Mutations at an antibody interface with a Fusibacter nucleotidyltransferase domain

An arginine, set in a helix rich in positively charged side chains, was the most distinctive residue of the site studied here. The target was a nucleotidyltransferase domain-containing protein from an unclassified Fusibacter, and the binder an antibody Fv.

Target sequence: MIQNLLQTITPDTILLFGSLVNGQVNDDSDIDLLVVWDENSHLSHSKRRQLLRKSIGLVNFPIDIITCTQDELTKAYSDENSFTHAIIDESEVLYGRLNLTN

Starting design: VH: EVKLEESGGGLVQPGGSMKLSCATSGFNSDKDEIDWVRQSPEKGLEWVAEIGSGLLDGATYYAESVKGRFTISRDDSKRRVYLQMNTLRAEDTGIYYCTGVTEYDDPIWYWGQGTLVTVSA VL: DVVMTQTPLSLPVSLGNQASISCRSSQSLEDSDGDKMLHWYLQKPGQSPKLLIYKATNRFSGVPDRFSGSGSGTDFTLKISRVEAEDLGVYFCSQDLSKSPTFGSGTKLEIK

The two are predicted to dock like this:
Amino acid sequence: MIQNLLQTITPDTILLFGSLVNGQVNDDSDIDLLVVWDENSHLSHSKRRQLLRKSIGLVNFPIDIITCTQDELTKAYSDENSFTHAIIDESEVLYGRLNLTN
Amino acid sequence: EVKLEESGGGLVQPGGSMKLSCATSGFNSDKDEIDWVRQSPEKGLEWVAEIGSGLLDGATYYAESVKGRFTISRDDSKRRVYLQMNTLRAEDTGIYYCTGVTEYDDPIWYWGQGTLVTVSA
Amino acid sequence: DVVMTQTPLSLPVSLGNQASISCRSSQSLEDSDGDKMLHWYLQKPGQSPKLLIYKATNRFSGVPDRFSGSGSGTDFTLKISRVEAEDLGVYFCSQDLSKSPTFGSGTKLEIK
Repeated sequence: MIQNLLQTITPDTILLFGSLVNGQVNDDSDIDLLVVWDENSHLSHSKRRQLLRKSIGLVNFPIDIITCTQDELTKAYSDENSFTHAIIDESEVLYGRLNLTN
Repeated sequence: EVKLEESGGGLVQPGGSMKLSCATSGFNSDKDEIDWVRQSPEKGLEWVAEIGSGLLDGATYYAESVKGRFTISRDDSKRRVYLQMNTLRAEDTGIYYCTGVTEYDDPIWYWGQGTLVTVSA
Repeated sequence: DVVMTQTPLSLPVSLGNQASISCRSSQSLEDSDGDKMLHWYLQKPGQSPKLLIYKATNRFSGVPDRFSGSGSGTDFTLKISRVEAEDLGVYFCSQDLSKSPTFGSGTKLEIK
């Protein structure tokens, strides 16, 4: 999965989050990926997600993909009391290095 | 099953403020994007603002014509997206639509029915 | 911003005749995957816009096959092969390839 993505794009960071990271796996569990990716930042978020989905290819399990630029990640993380802040803190780095500072 | 319903429009004086609300149903509030688009006779359809998924809190984007005056926000517990409009001008007059996209591969744009905002002295 | 130029602005047509609407963008709307990020909407009187054609050529569910889209790069066309009374309204093209979606000025289809 990650290898296919890396053949096509150059992300800064890939995070795994959600039920697989926190140990709450059930029938509704998805793989949740956050791809920090500064390339093609002029494209819409919907189009960027579509490109990432195509780069991963077909897999035999459900995957949700969210993407952002490094600046967007830093801005979203800046509210220390937010749910997003907590989710990012609980995430697992699958690729690259997590940078949460401006 | 997907439904968007706008409310909160009306008459307001130049320099005034107004808050629009969009009830969202059938959207995944954690992962779907919601936009405001307005329509006027003079400018037609104009994109106004976008709020990203709830996971990226504060990931908001604005057209230059409204930046600094308008604020988009969401309350996922109420399934609502809001547009706070301050320092309103006559050129902000129009029908404001809440819009959204729910699918990855074949995006389907849904539109609410719209709410009229009239900025007039 | 990507400028969307739509012609004509008003299109009177007799029932049963063909109508053709043009949309031109200031930049290519083709992405790296070959998708054409150009969409067509119909706004009937008193209603919000409704999707007709997505990615230049694909009819949305429930749209009659008398509607067809074509084009590439910066030049796109919507055709209605046999205009019916229910087709009256304003047709908009839009792009969502860039961060800021933009729209054509609209073409008002009128029965002559």

All structures were computed, and every outcome came from comparing predicted interfaces rather than from measurement. Numbering runs sequentially along each chain. Binder residues are marked heavy or light, and unmarked residues belong to the target. Each trial was compared with the baseline, the best design so far.

Grafting heavy G52F (CDR-H2) and E103V (CDR-H3) onto the starting design improved its predicted grip. The start had no reliable placement on the target, whereas heavy F52 now lay against H45 and heavy V103 against R49. Added nonpolar surface may have helped the binder settle. Both mutations entered the baseline.

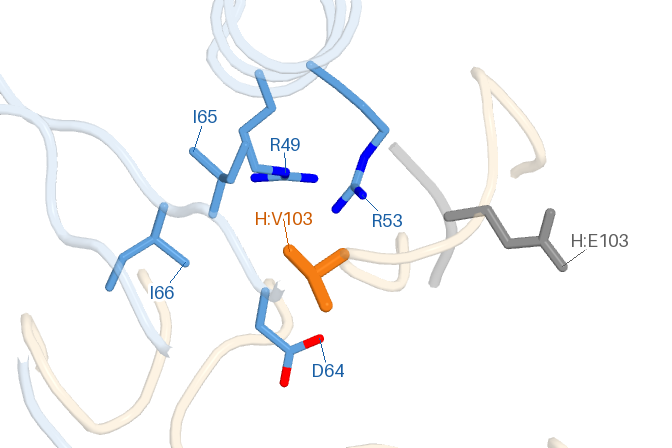
Heavy E103V near R49, R53 and D64, with the old binder laid onto the new pose, the old side chain gray, the new one orange and target residues blue. The close-ups each come from a single predicted structure, whose polar contacts are dashed; the text counts only contacts that most of the models share.

With heavy D106T and P107N (CDR-H3) and light K55T (CDR-L2), the baseline remained the better predicted binder. Both original heavy residues had rested on Q50, and light K55 had hydrogen-bonded to it, though close to the like charge of K54. The variant could not be placed reliably, perhaps because all three contacts with Q50 were disturbed together.

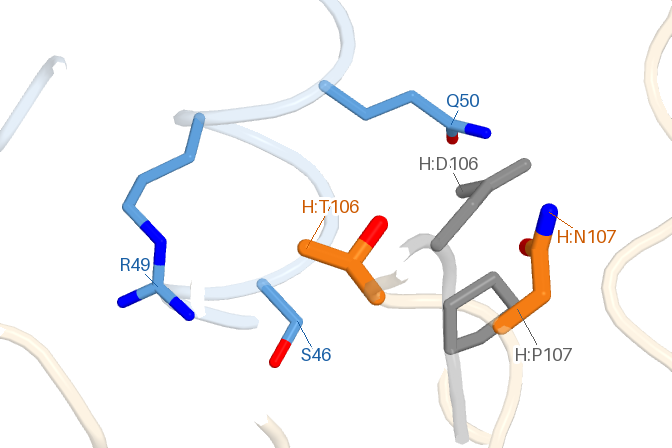
Heavy D106T and P107N beside S46, R49 and Q50.

When heavy G54R (CDR-H2) and V101E (CDR-H3) were introduced, predicted binding improved. Heavy R54 kept the backbone hydrogen bond to T84 and added packing against F83. Heavy V101 had only grazed S46 and R49, but the glutamate hydrogen-bonded to the first and formed a salt bridge with the second, a plausible benefit beside a basic helix. Both were kept.

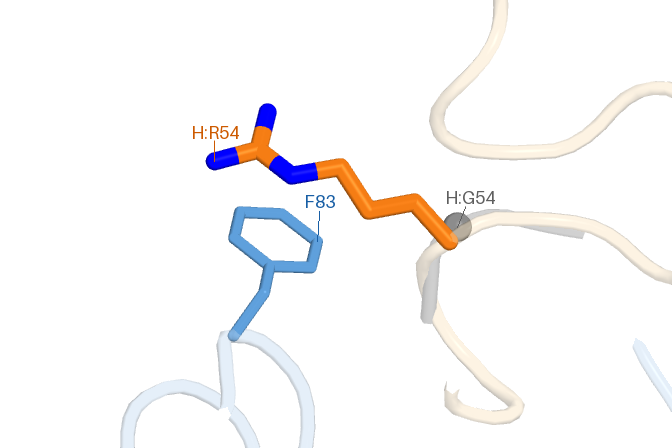
Heavy G54R beside F83.

Heavy I34M (CDR-H1) with light L97Y and S98Y (CDR-L3) amounted to a predicted gain. Light Y97 preserved the leucine's packing on L43 and K47 and its backbone pairing with S44. Light Y98 covered H42 and L43, which the serine had scarcely reached, suggesting that a larger side chain suited this loop. Heavy 34 made no lasting contact in either form. Nearby, light D31 gained a salt bridge with K54 while light D33 lost one with K47. All three mutations were carried forward.

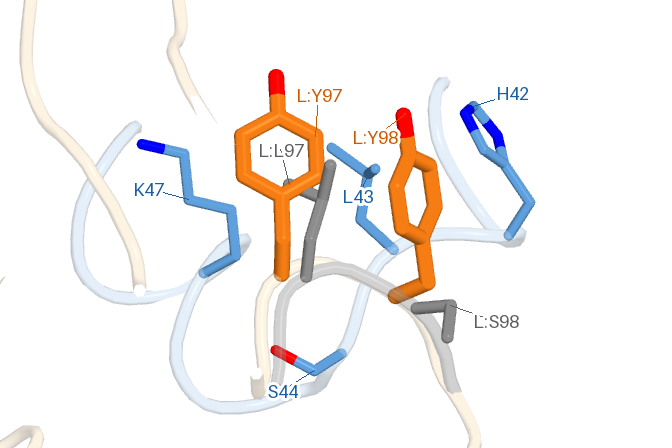
Light L97Y and S98Y beside H42, L43, S44 and K47.

Heavy D106S with light Y98F was, in the model, a neutral change and was not kept. The serine exchanged a salt bridge with R49 for a hydrogen bond to S46. The phenylalanine covered H42 and L43 as before, so the tyrosine hydroxyl appeared dispensable.

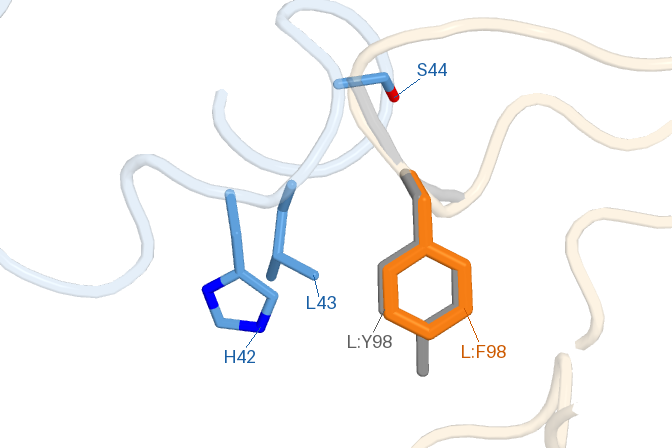
Light Y98F beside H42, L43 and S44.

The variant with heavy D57N and G58Y (CDR-H2) was predicted to bind more tightly and became the baseline. Heavy N57 retained the packing on A76 and the backbone hydrogen bond to T84, and added a hydrogen bond to D79. An amide can donate to a carboxylate that an aspartate would repel, which may explain the gain. Heavy 58 had no persistent contact before or after, although an indirect contribution could not be excluded.

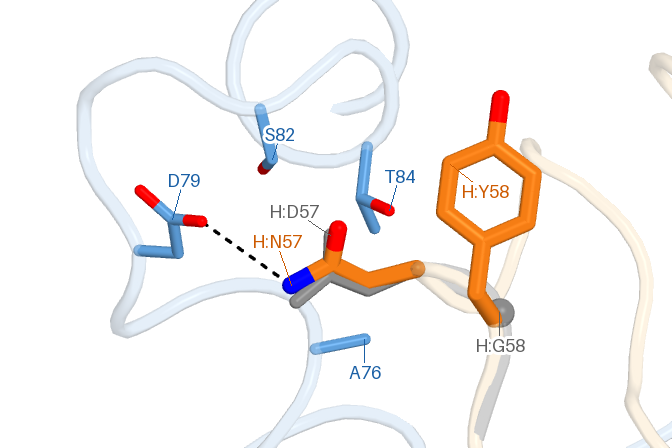
Heavy D57N and G58Y near A76, D79, S82 and T84.

Placing light D31P and D33N (CDR-L1) in the baseline loosened its modelled grip. Light D31 had formed salt bridges with K47 and K54, and light D33 with K54. The proline merely packed on K47, while the asparagine brushed L51 and K54. Losing negative charge opposite these lysines was the likely cost, and the pair was dropped.

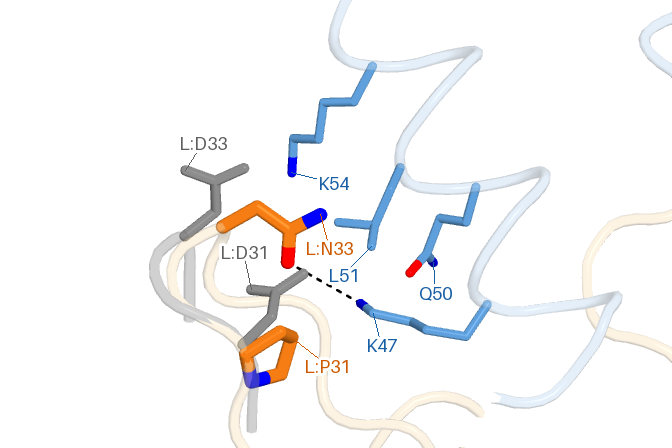
Light D31P and D33N beside K47, Q50, L51 and K54.

With heavy F52H and R54S, the baseline was matched in predicted binding and stayed in place. The histidine made only glancing contacts where the phenylalanine had packed on H45 and E72, but heavy Y61 gained packing on H45, possibly compensating. The serine kept both the F83 contact and the backbone bond to T84, suggesting that neither required arginine.

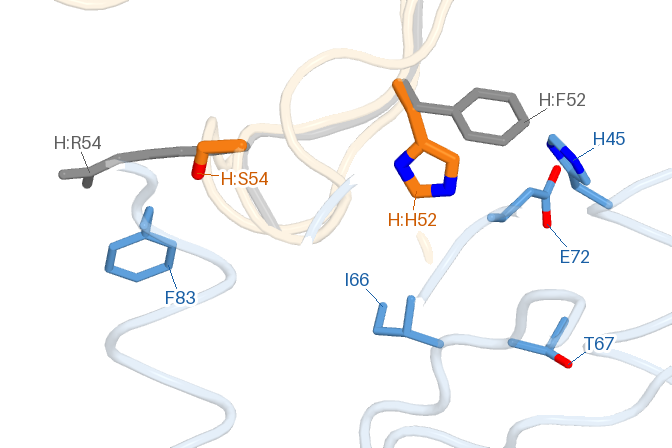
Heavy R54S and F52H near H45, I66, T67, E72 and F83.

When heavy R54M, L56Q (CDR-H2) and E101S were introduced, predicted binding declined sharply. The methionine still met F83 but lost the backbone bond to T84, and the glutamine traded packing on C68 for a hydrogen bond to the T67 backbone. The serine gave up the R49 salt bridge, and heavy L55 left F17 and I87. With nonpolar and ionic contacts lost together, no single mutation could be blamed. None was kept.

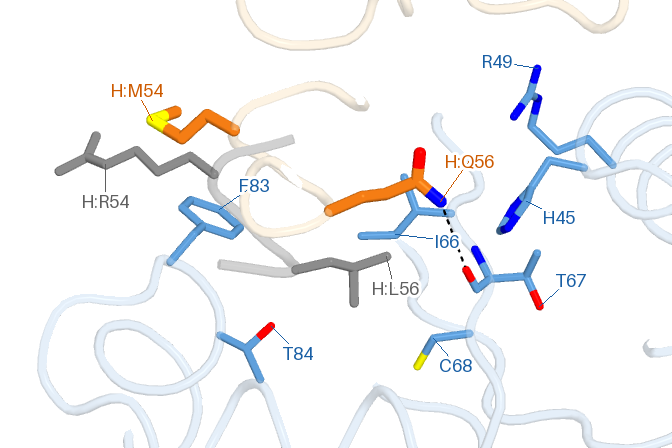
Heavy L56Q and R54M near H45, R49, T67, C68, F83 and T84.

Heavy R54A with D106Y made little difference to computed binding and was set aside. Even alanine maintained the contacts with F83 and T84. The tyrosine lost the salt bridge with R49 but lay against S46 and Q50, so packing may have stood in for charge.

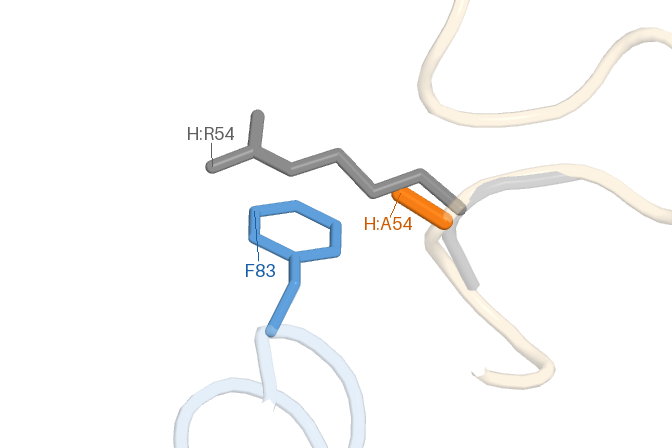
Heavy R54A beside F83.

Heavy P107G with light D96G (CDR-L3) was likewise neutral in the prediction, leaving the baseline unchanged. Heavy G107 formed a backbone hydrogen bond to S46, which the proline had hardly touched. Light G96 kept the bond to S44, as expected for a contact made through the main chain.

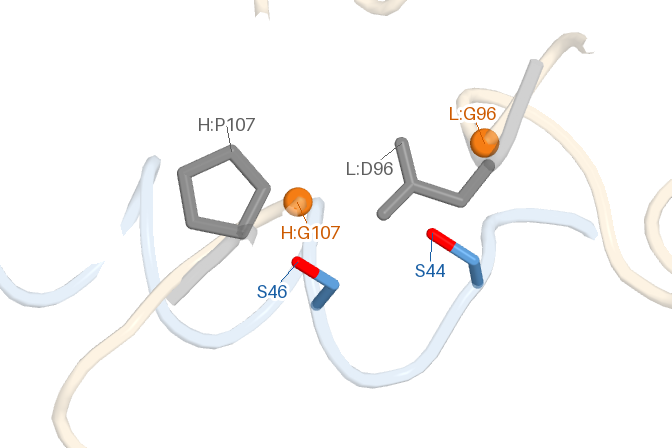
Light D96G and heavy P107G beside S44 and S46.

The variant with heavy E33N (CDR-H1), F52P and N57Y was predicted to bind far less tightly and was discarded. Heavy E33 had hydrogen-bonded to and packed on H45 while pairing with R49, but the asparagine only skimmed both. The proline lost the packing on H45 and E72. The tyrosine lay against K75, A76 and D79 without the former hydrogen bonds to D79 and T84. Uncovering H45, losing those bonds and constraining the loop with proline could each have contributed.

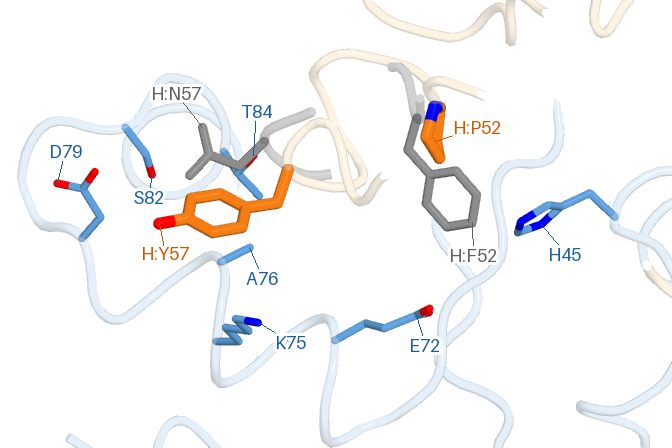
Heavy N57Y and F52P near H45, E72, K75, A76, D79 and T84.

Grafting light D31R and Y98L onto the baseline greatly weakened its predicted grip, and no dependable pose remained. The arginine put positive charge where an aspartate had paired with K47 and K54, and the leucine replaced a ring resting on L43. Repulsion seemed a likely cause, although it was not tested alone. Both were rejected.

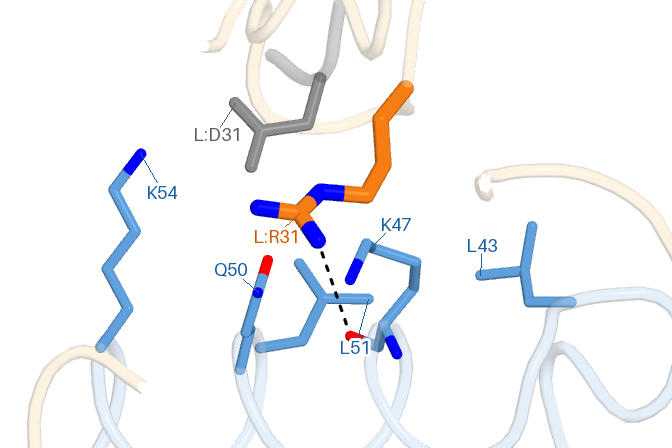
Light D31R near L43, K47, Q50, L51 and K54.

With heavy D106N and light Y98W, the baseline was again matched in the model and was retained. The asparagine lost the R49 salt bridge but stayed against S46 and hydrogen-bonded to its backbone. The tryptophan covered H42 as well as L43, consistent with room for any large aromatic ring.

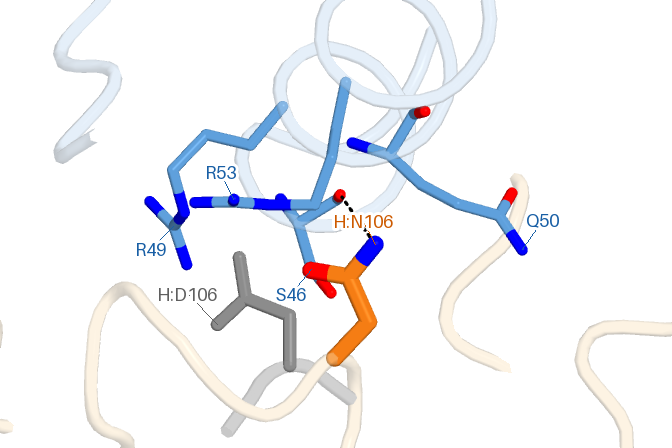
Heavy D106N near S46, R49, Q50 and R53.

When heavy E33I and light K99S and S100P (CDR-L3) were introduced, predicted binding improved, and all three were kept. The isoleucine still packed on H45, though without the glutamate's hydrogen bond or its salt bridge with R49. Light S99 preserved the backbone pairing with H42, and light 100 remained out of steady contact. Heavy Y61 gained packing on E72, and light D35 on Q50. These contacts did not clearly explain the gain, although proline may have stiffened the loop.

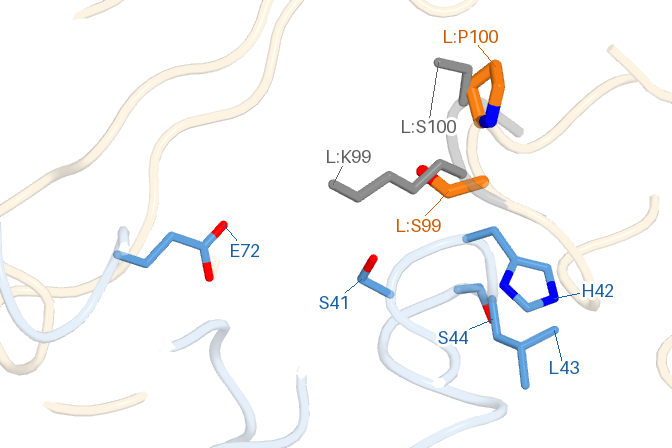
Light K99S and S100P near S41, H42, L43, S44 and E72.

Heavy F52D and V103K with light Y98K amounted to a large predicted loss and were not adopted. The aspartate scarcely reached H45 and left E72. Heavy K103 gained a salt bridge with D64 but lost the backbone bond to R53, while light K98 kept H42 and lost L43. Heavy D106 also parted from R49. One new ion pair apparently could not offset replacing three packing residues with charged ones.

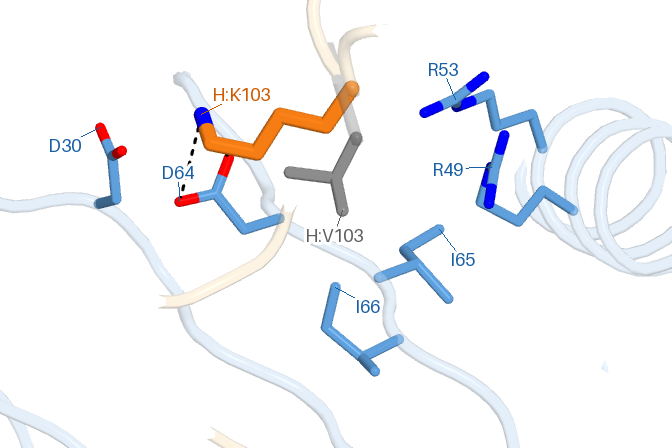
Heavy V103K near the target's D30, R49, R53, D64 and I66.

The best design overall was the one completed by heavy E33I and light K99S and S100P. It had a confidently modelled interface and was predicted to bind far better than the start.

Final design: VH: EVKLEESGGGLVQPGGSMKLSCATSGFNSDKDIMDWVRQSPEKGLEWVAEIFSRLLNYATYYAESVKGRFTISRDDSKRRVYLQMNTLRAEDTGIYYCTGETVYDDPIWYWGQGTLVTVSA VL: DVVMTQTPLSLPVSLGNQASISCRSSQSLEDSDGDKMLHWYLQKPGQSPKLLIYKATNRFSGVPDRFSGSGSGTDFTLKISRVEAEDLGVYFCSQDYYSPPTFGSGTKLEIK

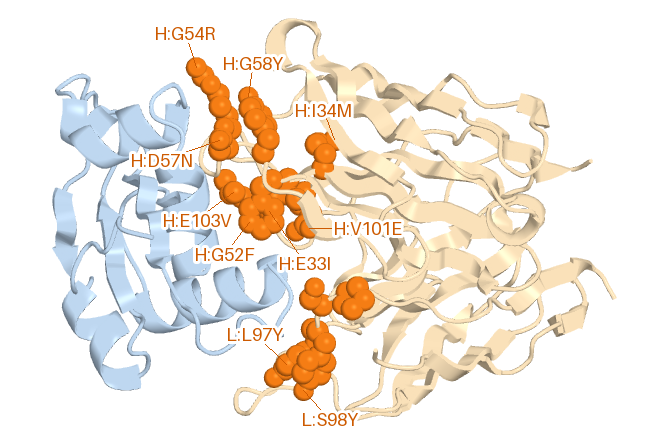
The final complex, with the target pale blue, the binder pale orange and side chains that differ from the start as orange spheres.

Taken together, the predictions favored acidic side chains opposite the basic helix, with heavy E101 at R49 and light D31, D33 and D35 around K47 and K54. They also favored nonpolar packing by heavy I33 and F52 on H45, heavy V103 beside D64, and heavy L55 and L56 on F17, I66, I87 and C68. An amide at heavy 57 suited D79, and an aromatic ring at light 98 suited H42 and L43, alongside backbone bonds from CDR-L3 to H42 and S44. Heavy 54 accepted arginine, serine or alanine, each preserving the backbone bond to T84, and heavy 106 tolerated several substitutions.

Because mutations came in groups, these preferences remain inferences. The predictions argued against removing or reversing the negative charge of CDR-L1, stripping contacts from H45, and placing charged residues at the packing positions.